A tryptophan on a strand of bacterial dihydroneopterin aldolase offered a binder a broad, flat ring to lean against. That enzyme was our target, and we began from a helical minibinder of 91 residues. Structures and outcomes alike came from computation, so every effect on binding here is a plausible estimate that nobody measured.

The target's sequence: MFYSKKTINFVMPEVKISVRGISVWAFHGLEKNEARLGSQFSIGFDAFYDEPSNPLKDTLKGRPDYARICNRIVELFKKQRYRLMEPLGAFIADTLLKEFPILTGVKIYIRKLKPALSLPVEYSEIEVTRIR

The starting binder: NMTKEEKIKKLEDEFDEKLFDILEKHKKNEKVDRQARSILNAVQNALLAHDEFEELEEAFDHVLDFFGAPEKLKKDIKELLKEYIEKRKKI

Modelled complex:
């Protein structure tokens, strides 16, 4: 009788850096007054990367600069108007993976505050994930 | 000699400086203090998003209503907008 041992794979330690609550007034949306007059958005991200081989070294070497990611997200968010948040989130996530090759993955959160609904809704939110 | 684009940029910079000063003056109101950065961002983005002055006035009303800005703050920001529009008409 033959049995197999479970192979133990070495998995690189993963680091997640997160930012929430990037506030931007913008003109995305399907509703006419959203496009004309604007809405308040709250943007967030999770960025994933492999832990550097010397994890205790106090340096940005081998780590993403999250301030650059924040600035780039705001630029991309305002680059053009979108009717839907899903393609906007996808555009941002895809672009971040292209421009920040150190990242192994990214999640983009786009929250629209007080969306144009007849019901008293505090926000609607989409989440887009991209893995390298 | 300044181009039209450079004149507009100068007016936008002057607007931003005065807007910051107005918001700082109103920060004694705790609601304004908590919301100042969001109001600043929203007003600046509305200014940049609209070329037509009537749309700009409507957009400012919408922003200020969204944040529930106190009437004294609304008055100061709308006066600043009127000043900006008057200067823009001369370019």
């Amino acid at each position: 009788m033959f049995y197999s041992k479970k192979t133990i794979n070495f998995v690189m330690p993963e680091v997640k850096i997160s930012v929430r609550g990037i506030s931007v007034w913008a003109f995305h949306g399907l509703e006419k007054n959203e496009a004309r007059l604007g809405s308040q958005f709250s943007i967030g991200f999770d960025a994933f990367y492999d832990e550097p081989s010397n994890p205790l070294k106090d340096t940005l070497k081998g780590r993403p600069d999250y301030a650059r990611i924040c600035n780039r997200i705001v630029e991309l968010f305002k680059k053009q108007r979108y009717r839907l948040m899903e393609p906007l989130g996808a555009f941002i996530a895809d672009t971040l993976l292209k421009e920040f090759p150190i990242l192994t993955g990214v999640k983009i959160y786009i929250r629209k505050l007080k969306p144009a609904l007849s019901l008293p809704v505090e926000y609607s939110e989409i989440e887009v994930t991209r893995i390298r | 000699n300044m181009t039209k684009e450079e004149k507009i940029k100068k007016l936008e910079d002057e607007f931003d400086e005065k807007l910051f000063d107005i918001l700082e003056k109103h920060k004694k109101n705790e609601k304004v203090d908590r919301q100042a950065r969001s109001i600043l961002n929203a007003v600046q983005n509305a200014l940049l998003a609209h070329d037509e002055f009537e749309e700009l006035e409507e957009a400012f009303d919408h922003v200020l209503d969204f944040f529930g800005a106190p009437e004294k703050l609304k008055k100061d920001i709308k006066e600043l907008l009127k000043e900006y529009i008057e200067k823009r008409k001369k370019i």

The tryptophan was the target's Trp25, and the site also included Phe27, Arg36, Leu37, Gln40, Lys78 and Lys114. The binder's Ala42, His62, Val63, Phe66 and Phe67 gathered around the ring, while its Asn41 and Asn45 hydrogen-bonded to the tryptophan's backbone. Each trial mutated the binder's best version so far, the template, and was compared with it.

The first trial, Asn41Asp/Ala49Glu/His62Tyr, came out ahead in the prediction. In helix 2, Asp41 kept the backbone bond to Trp25 and added a salt bridge to the target's Lys78, while Glu49 still lay against Phe27. In helix 3, Tyr62 covered Trp25 and Leu37 as the histidine had, but gave up a bond to the backbone of the target's Gly38. The new charge pair may have helped, though the mutations were not tested separately. All three entered the template.

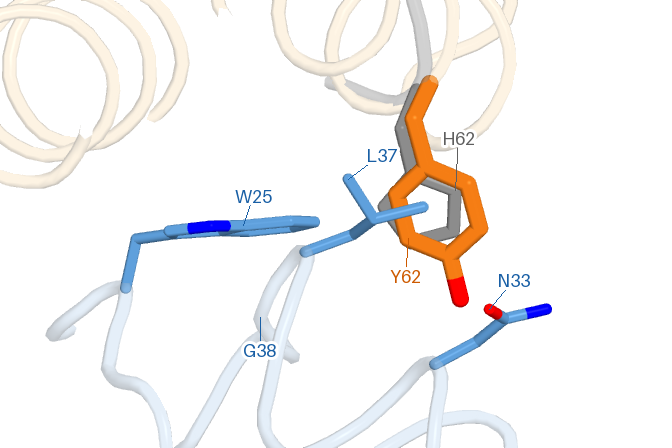
His62Tyr near the target's Trp25, Leu37 and Gly38, with the old side chain gray, the new one orange and target residues blue. These views use one predicted model apiece and draw its polar contacts as dashes; the text goes by what most predictions agree on, which may be fewer bonds.

With Ser38Asn/Ala46Val, the modelled interaction got stronger. Both original helix 2 residues had only grazed the target. Asn38 now hydrogen-bonded to its Gln40, and Val46 settled against its Phe27, so a little extra reach seemed to suit this pair of positions. Both were carried forward.

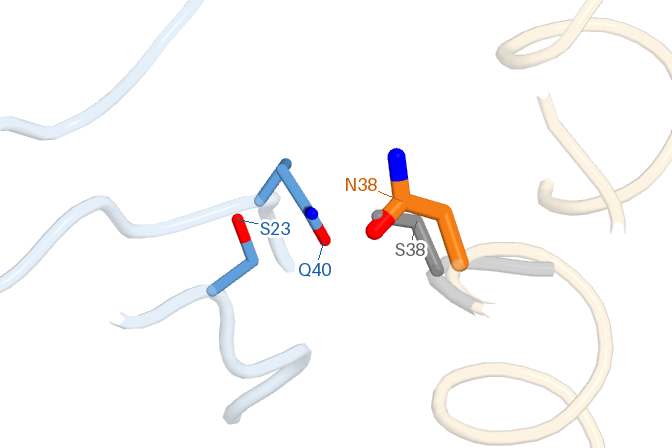
Ser38Asn beside the target's Ser23 and Gln40.

Ala42Leu/Glu55Asp/Glu58Gln was strongly disfavored by the calculation, which could no longer place the binder reliably. In the template, Ala42 sat against Trp25, and both helix 3 glutamates paired with the target's Arg36. Leucine may have crowded the ring, and shortening one acid while neutralizing the other may have loosened the pairing.

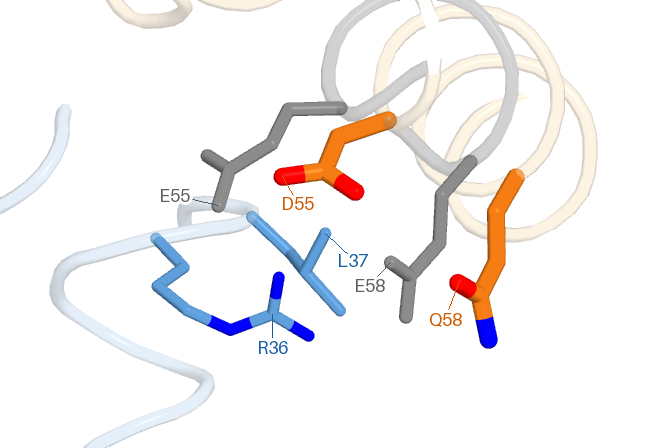
Glu58Gln and Glu55Asp laid onto the template's pose, near the target's Arg36 and Leu37.

For Val46Tyr/Phe67Met, the predicted effect was sharply negative, again with no trustworthy arrangement of the complex. Tyrosine was perhaps too large for the spot where valine met Phe27, and methionine removed a helix 3 ring that had rested on the target's Trp25 and Gln40.

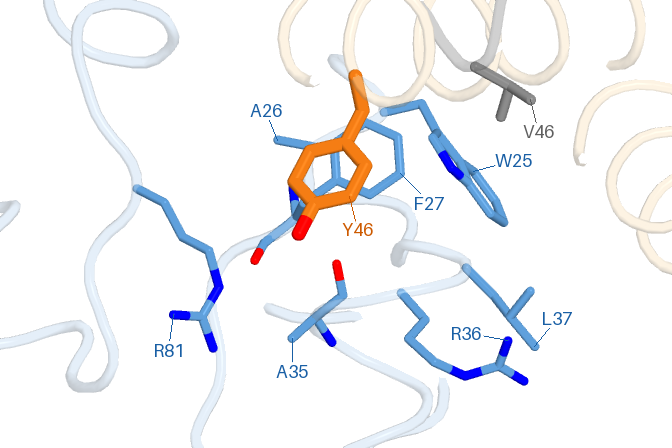
Val46Tyr laid onto the template's pose, among target residues including Trp25, Phe27 and Leu37.

Val46Ala/Ala59Gly/Phe66Leu fell far behind in the prediction, and its docking was uncertain. Every mutation took something away: valine's reach toward Phe27, a helix-stabilizing alanine near Leu37, and a ring that met the target's Trp25, Gln40 and Lys114. Since the starting binder had docked with Ala46, that reversal alone seemed an unlikely explanation.

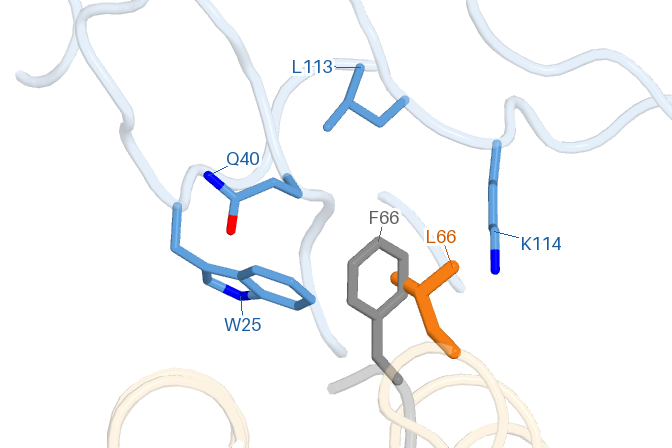
Phe66Leu with the target's Trp25, Gln40, Leu113 and Lys114.

Ala59Ile/Phe66Thr was inferior by the score. Ile59 made fuller contact with the target's Leu37, but Thr66 reached only Trp25, leaving Gln40 and Lys114 behind. The binder's Glu58 also slipped off Leu37. The added packing apparently could not make up for these losses.

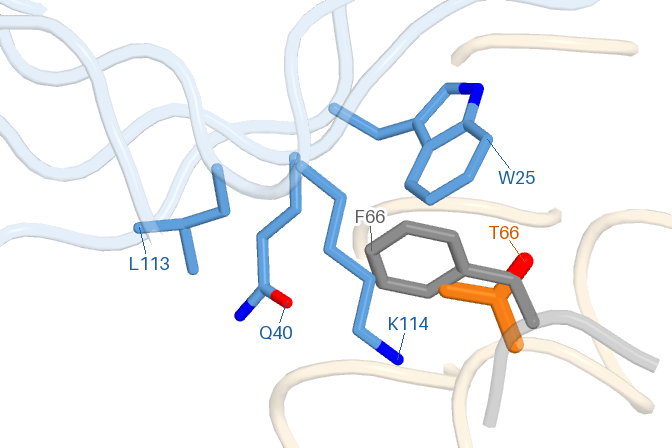
Phe66Thr facing the target's Trp25, Gln40 and Lys114.

Asn38Tyr/Phe67Trp weakened the modelled interaction. Tyr38 exchanged the hydrogen bond to Gln40 for packing on the target's Ser23. Trp67 kept Gln40 but lost Trp25, and the binder's Asp41 lost its salt bridge. Larger rings, it appeared, did not guarantee a closer fit.

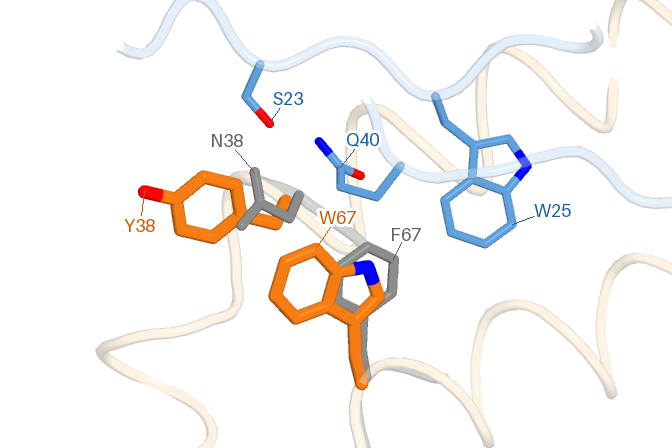
Phe67Trp and Asn38Tyr near the target's Ser23, Trp25 and Gln40.

The calculation disfavored Tyr62Gln/Phe66Tyr. Both new residues kept their predecessors' partners, while elsewhere the binder's Asn38 let go of Gln40 and its Ala59 gained Leu37. These contacts explained little, although both mutations put more polar groups beside the target's Trp25.

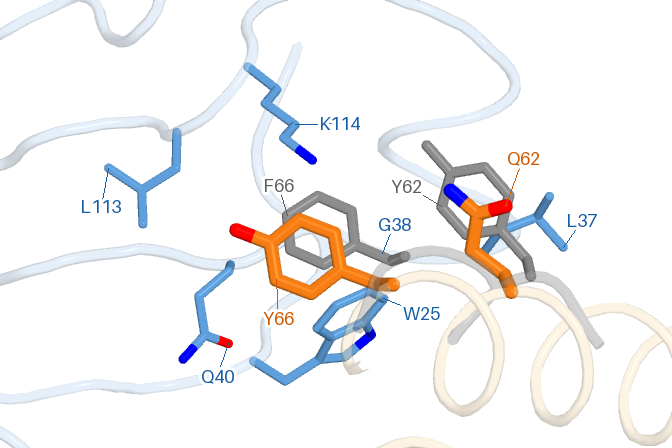
Phe66Tyr and Tyr62Gln around the target's Trp25, Leu37, Gln40 and Lys114.

Val46Met/Glu55Gln proved far inferior by the score. Met46 stretched beyond Phe27 to the target's Leu37, which the binder's Glu58 no longer touched. Neutral Gln55 lost the salt bridge to Arg36 and found no lasting partner. Either the longer side chain or the missing charge could have been responsible.

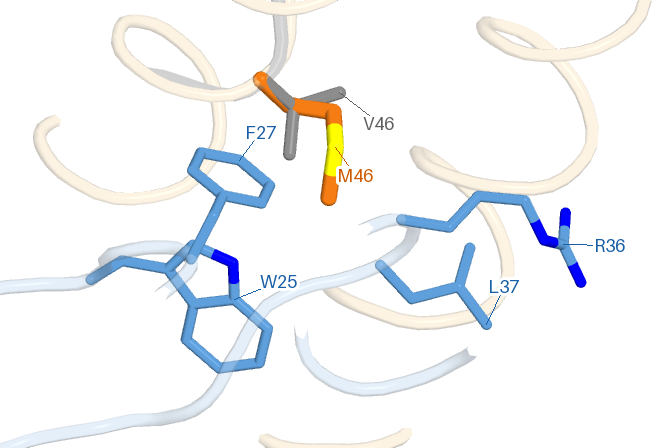
Val46Met beside the target's Phe27 and Leu37.

With Asp41Val/Glu58Asp, the modelled interaction became much weaker. Valine could offer neither the hydrogen bond to the Trp25 backbone nor a charge for Lys78, and merely brushed the target's Ser23. Asp58 kept the bridge to Arg36 but fell short of Leu37. I suspected the stripped polar contacts at position 41 most.

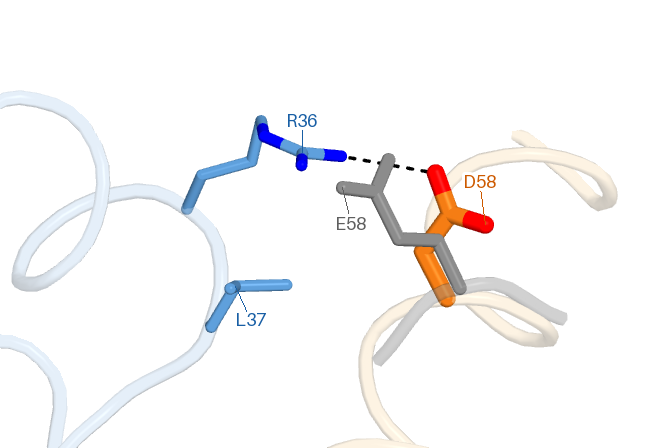
Glu58Asp with the target's Arg36 and Leu37.

Asn45Ile/Tyr62Phe had a large negative effect in the prediction. Asn45, in helix 2, had been hydrogen-bonding to both the Trp25 backbone and the target's Lys78. Isoleucine replaced those bonds with packing on Trp25 and Phe27, and neighboring Asp41 lost its polar contacts too. Phe62 packed as tyrosine had, which pointed toward the disrupted polar cluster as the cause.

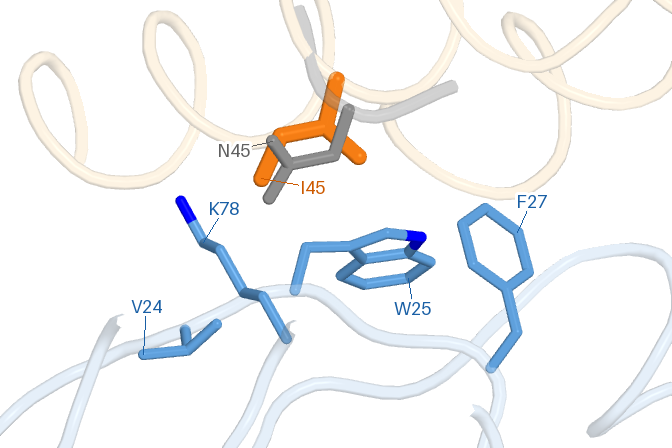
Asn45Ile among the target's Trp25, Phe27 and Lys78.

Glu49Asp/Glu55Ile/Phe67Leu came out well behind in the prediction. Asp49 still met the target's Phe27, but Ile55 could not pair with Arg36, and Leu67 left Trp25 and scarcely reached Gln40. The Asp41 salt bridge also disappeared, so the cost may have been spread across the interface.

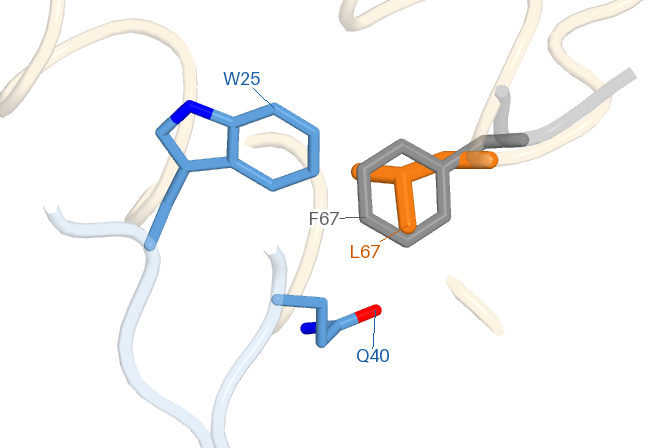
Phe67Leu near the target's Trp25 and Gln40.

Phe66Pro/Phe67Met was heavily disfavored by the calculation, and no dependable binding geometry emerged. It removed both neighboring phenylalanines from the target's Trp25. Proline, which lacks a backbone amide hydrogen, may also have distorted helix 3.

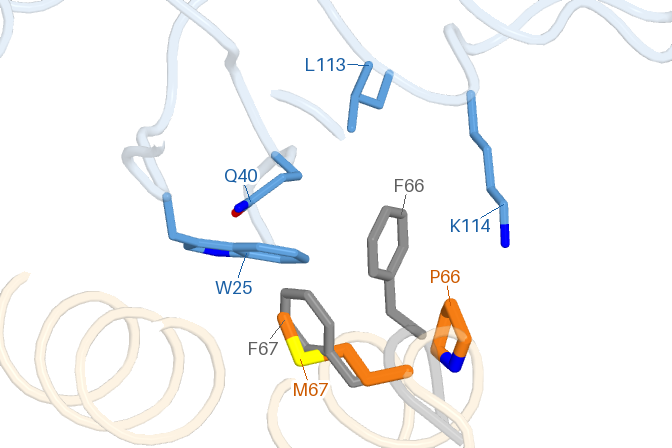
Phe66Pro and Phe67Met laid onto the template's pose, by the target's Trp25, Gln40 and Lys114.

Glu55Lys/Glu58Ser left the modelled interaction far weaker. Both salt bridges to the target's Arg36 vanished: Lys55 brought a like charge to the arginine's edge, and Ser58 held on to nothing. This suggested that the arginine needed some acidic partner.

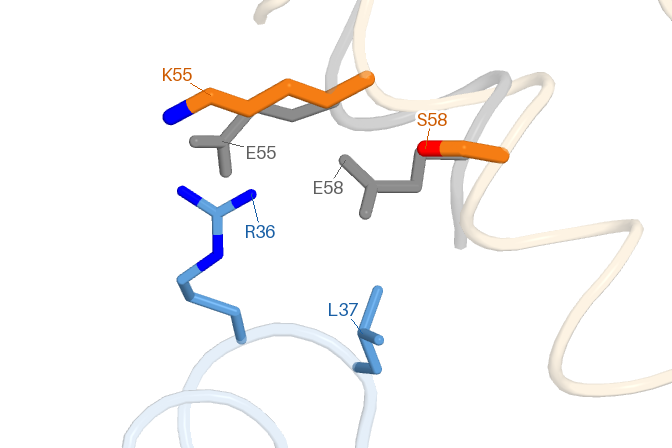
Glu58Ser and Glu55Lys opposite the target's Arg36 and Leu37.

For His50Gln/Glu58Met, the predicted effect was negative. In the binder's loop, Gln50 preserved the histidine's bond to the backbone of the target's Arg36, but not its packing against that residue. Met58 gave up the salt bridge and only skimmed Arg36 and Leu37. Both mutations thus loosened the hold on the same arginine.

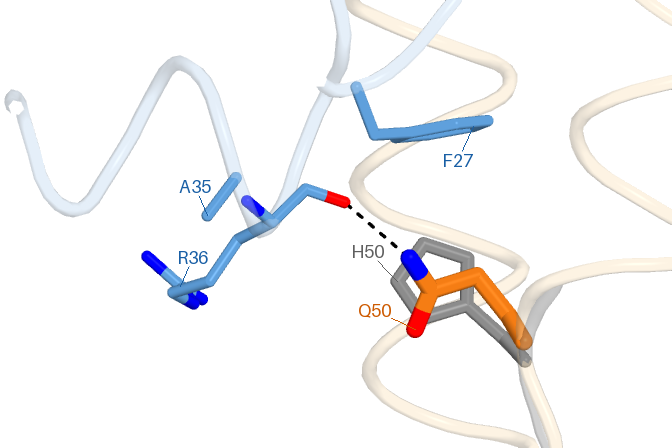
His50Gln near the target's Phe27, Ala35 and Arg36.

Asn38Arg/Tyr62Leu came out behind in the prediction. Arg38 turned from Gln40 to the target's Ser23, and Leu62 kept both Trp25 and Leu37. The binder gained packing elsewhere, although its His50 shifted from Arg36 toward Phe27. The contacts gave no clear reason for the decline.

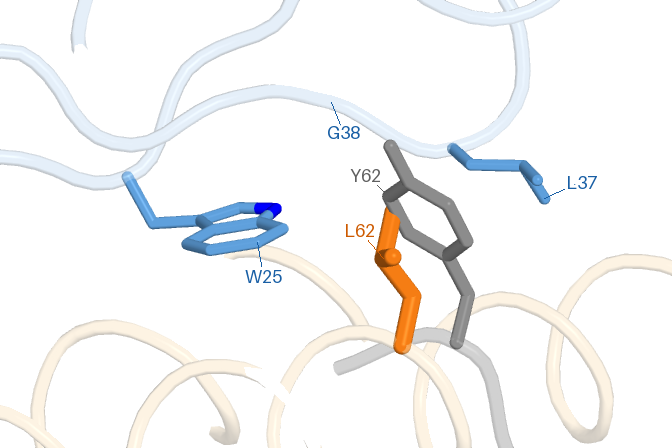
Tyr62Leu beside the target's Trp25 and Leu37.

Gln44Leu/Asn45Ser was favored by the calculation. Ser45 gave up the bond to the Trp25 backbone, but kept the one to the target's Lys78 and nestled against Trp25 and Phe27. Unlike isoleucine, it combined packing with a polar group. Position 44 had no persistent target contact before or after, though leucine may have steadied helix 2, so the credit could not be divided. Both mutations joined the template, in which Asn38 no longer bonded to Gln40, Glu58 had left Leu37, and Glu55 had no stable partner.

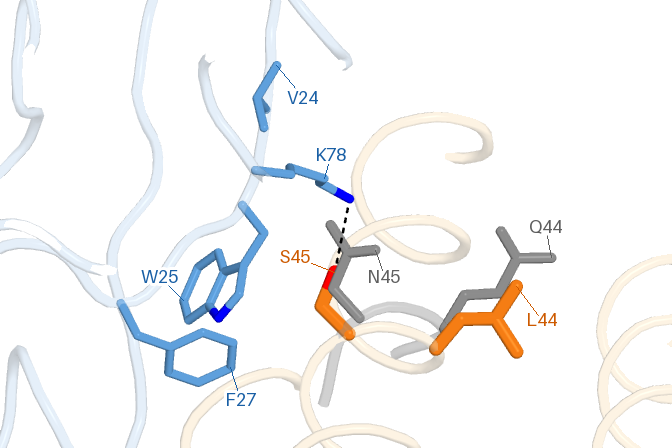
Asn45Ser and Gln44Leu with the target's Trp25, Phe27 and Lys78.

By the score, His50Asn/Glu55Thr was inferior to this new template. The shorter Asn50 lost both the backbone bond and the packing at the target's Arg36, and Thr55 only grazed it. Because Glu55 had already disengaged, the histidine seemed the likelier loss.

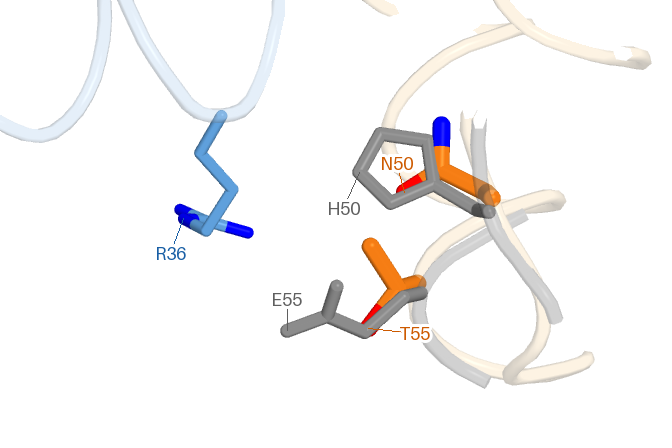
His50Asn and Glu55Thr near the target's Arg36.

Ser45Phe/Phe67Tyr made the modelled interaction much weaker. Phe45 spread over the target's Trp25, Ala26, Phe27 and Lys78, but could not hydrogen-bond to the lysine. Tyr67 retained its partners, while the binder's Phe66 lost Lys114. As with isoleucine, hydrophobic bulk at position 45 looked like a poor substitute for a polar group.

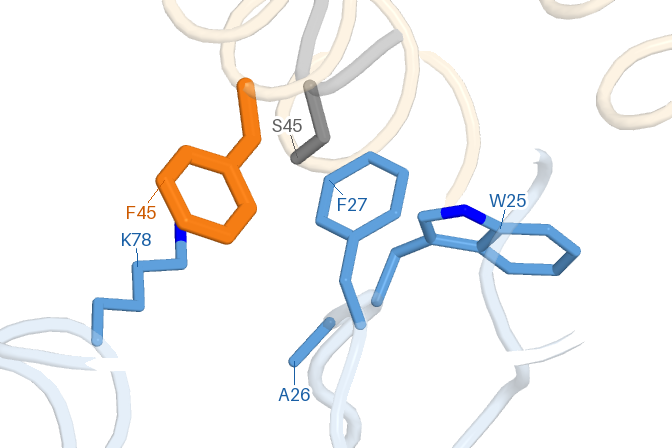
Ser45Phe against the target's Trp25, Ala26, Phe27 and Lys78.

The best design was therefore the template carrying Ser38Asn/Asn41Asp/Gln44Leu/Asn45Ser/Ala46Val/Ala49Glu/His62Tyr. It came out far ahead of the start in the prediction, with a confidently modelled interface.

Its sequence: NMTKEEKIKKLEDEFDEKLFDILEKHKKNEKVDRQARNILDAVLSVLLEHDEFEELEEAFDYVLDFFGAPEKLKKDIKELLKEYIEKRKKI

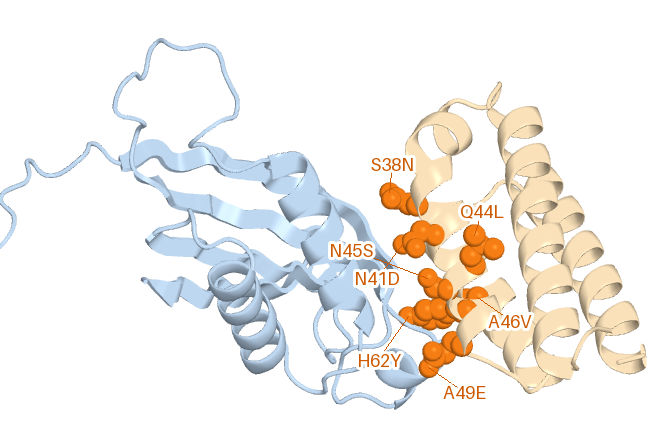
The whole final complex, with the target pale blue, the binder pale orange and the side chains that differ from the start as orange spheres.

So what did this target want? Bearing in mind that mutations always came in groups, the predictions favored surrounding its Trp25 with the binder's Tyr62, Phe66 and Phe67, alongside compact Ala42 and Val63. Beside the target's Lys78, they favored an aspartate at binder position 41 and a small hydrogen-bonding residue at 45. The target's Phe27 was suited by a modest valine at 46, with Glu49 nearby, and its Arg36 by a histidine at 50 and a glutamate at 58.

The predictions argued against replacing either phenylalanine, putting hydrophobic side chains at 41 or 45, going beyond valine's size at 46, or leaving the arginine without an acid. Extra packing repeatedly failed to rescue designs that had given up these features.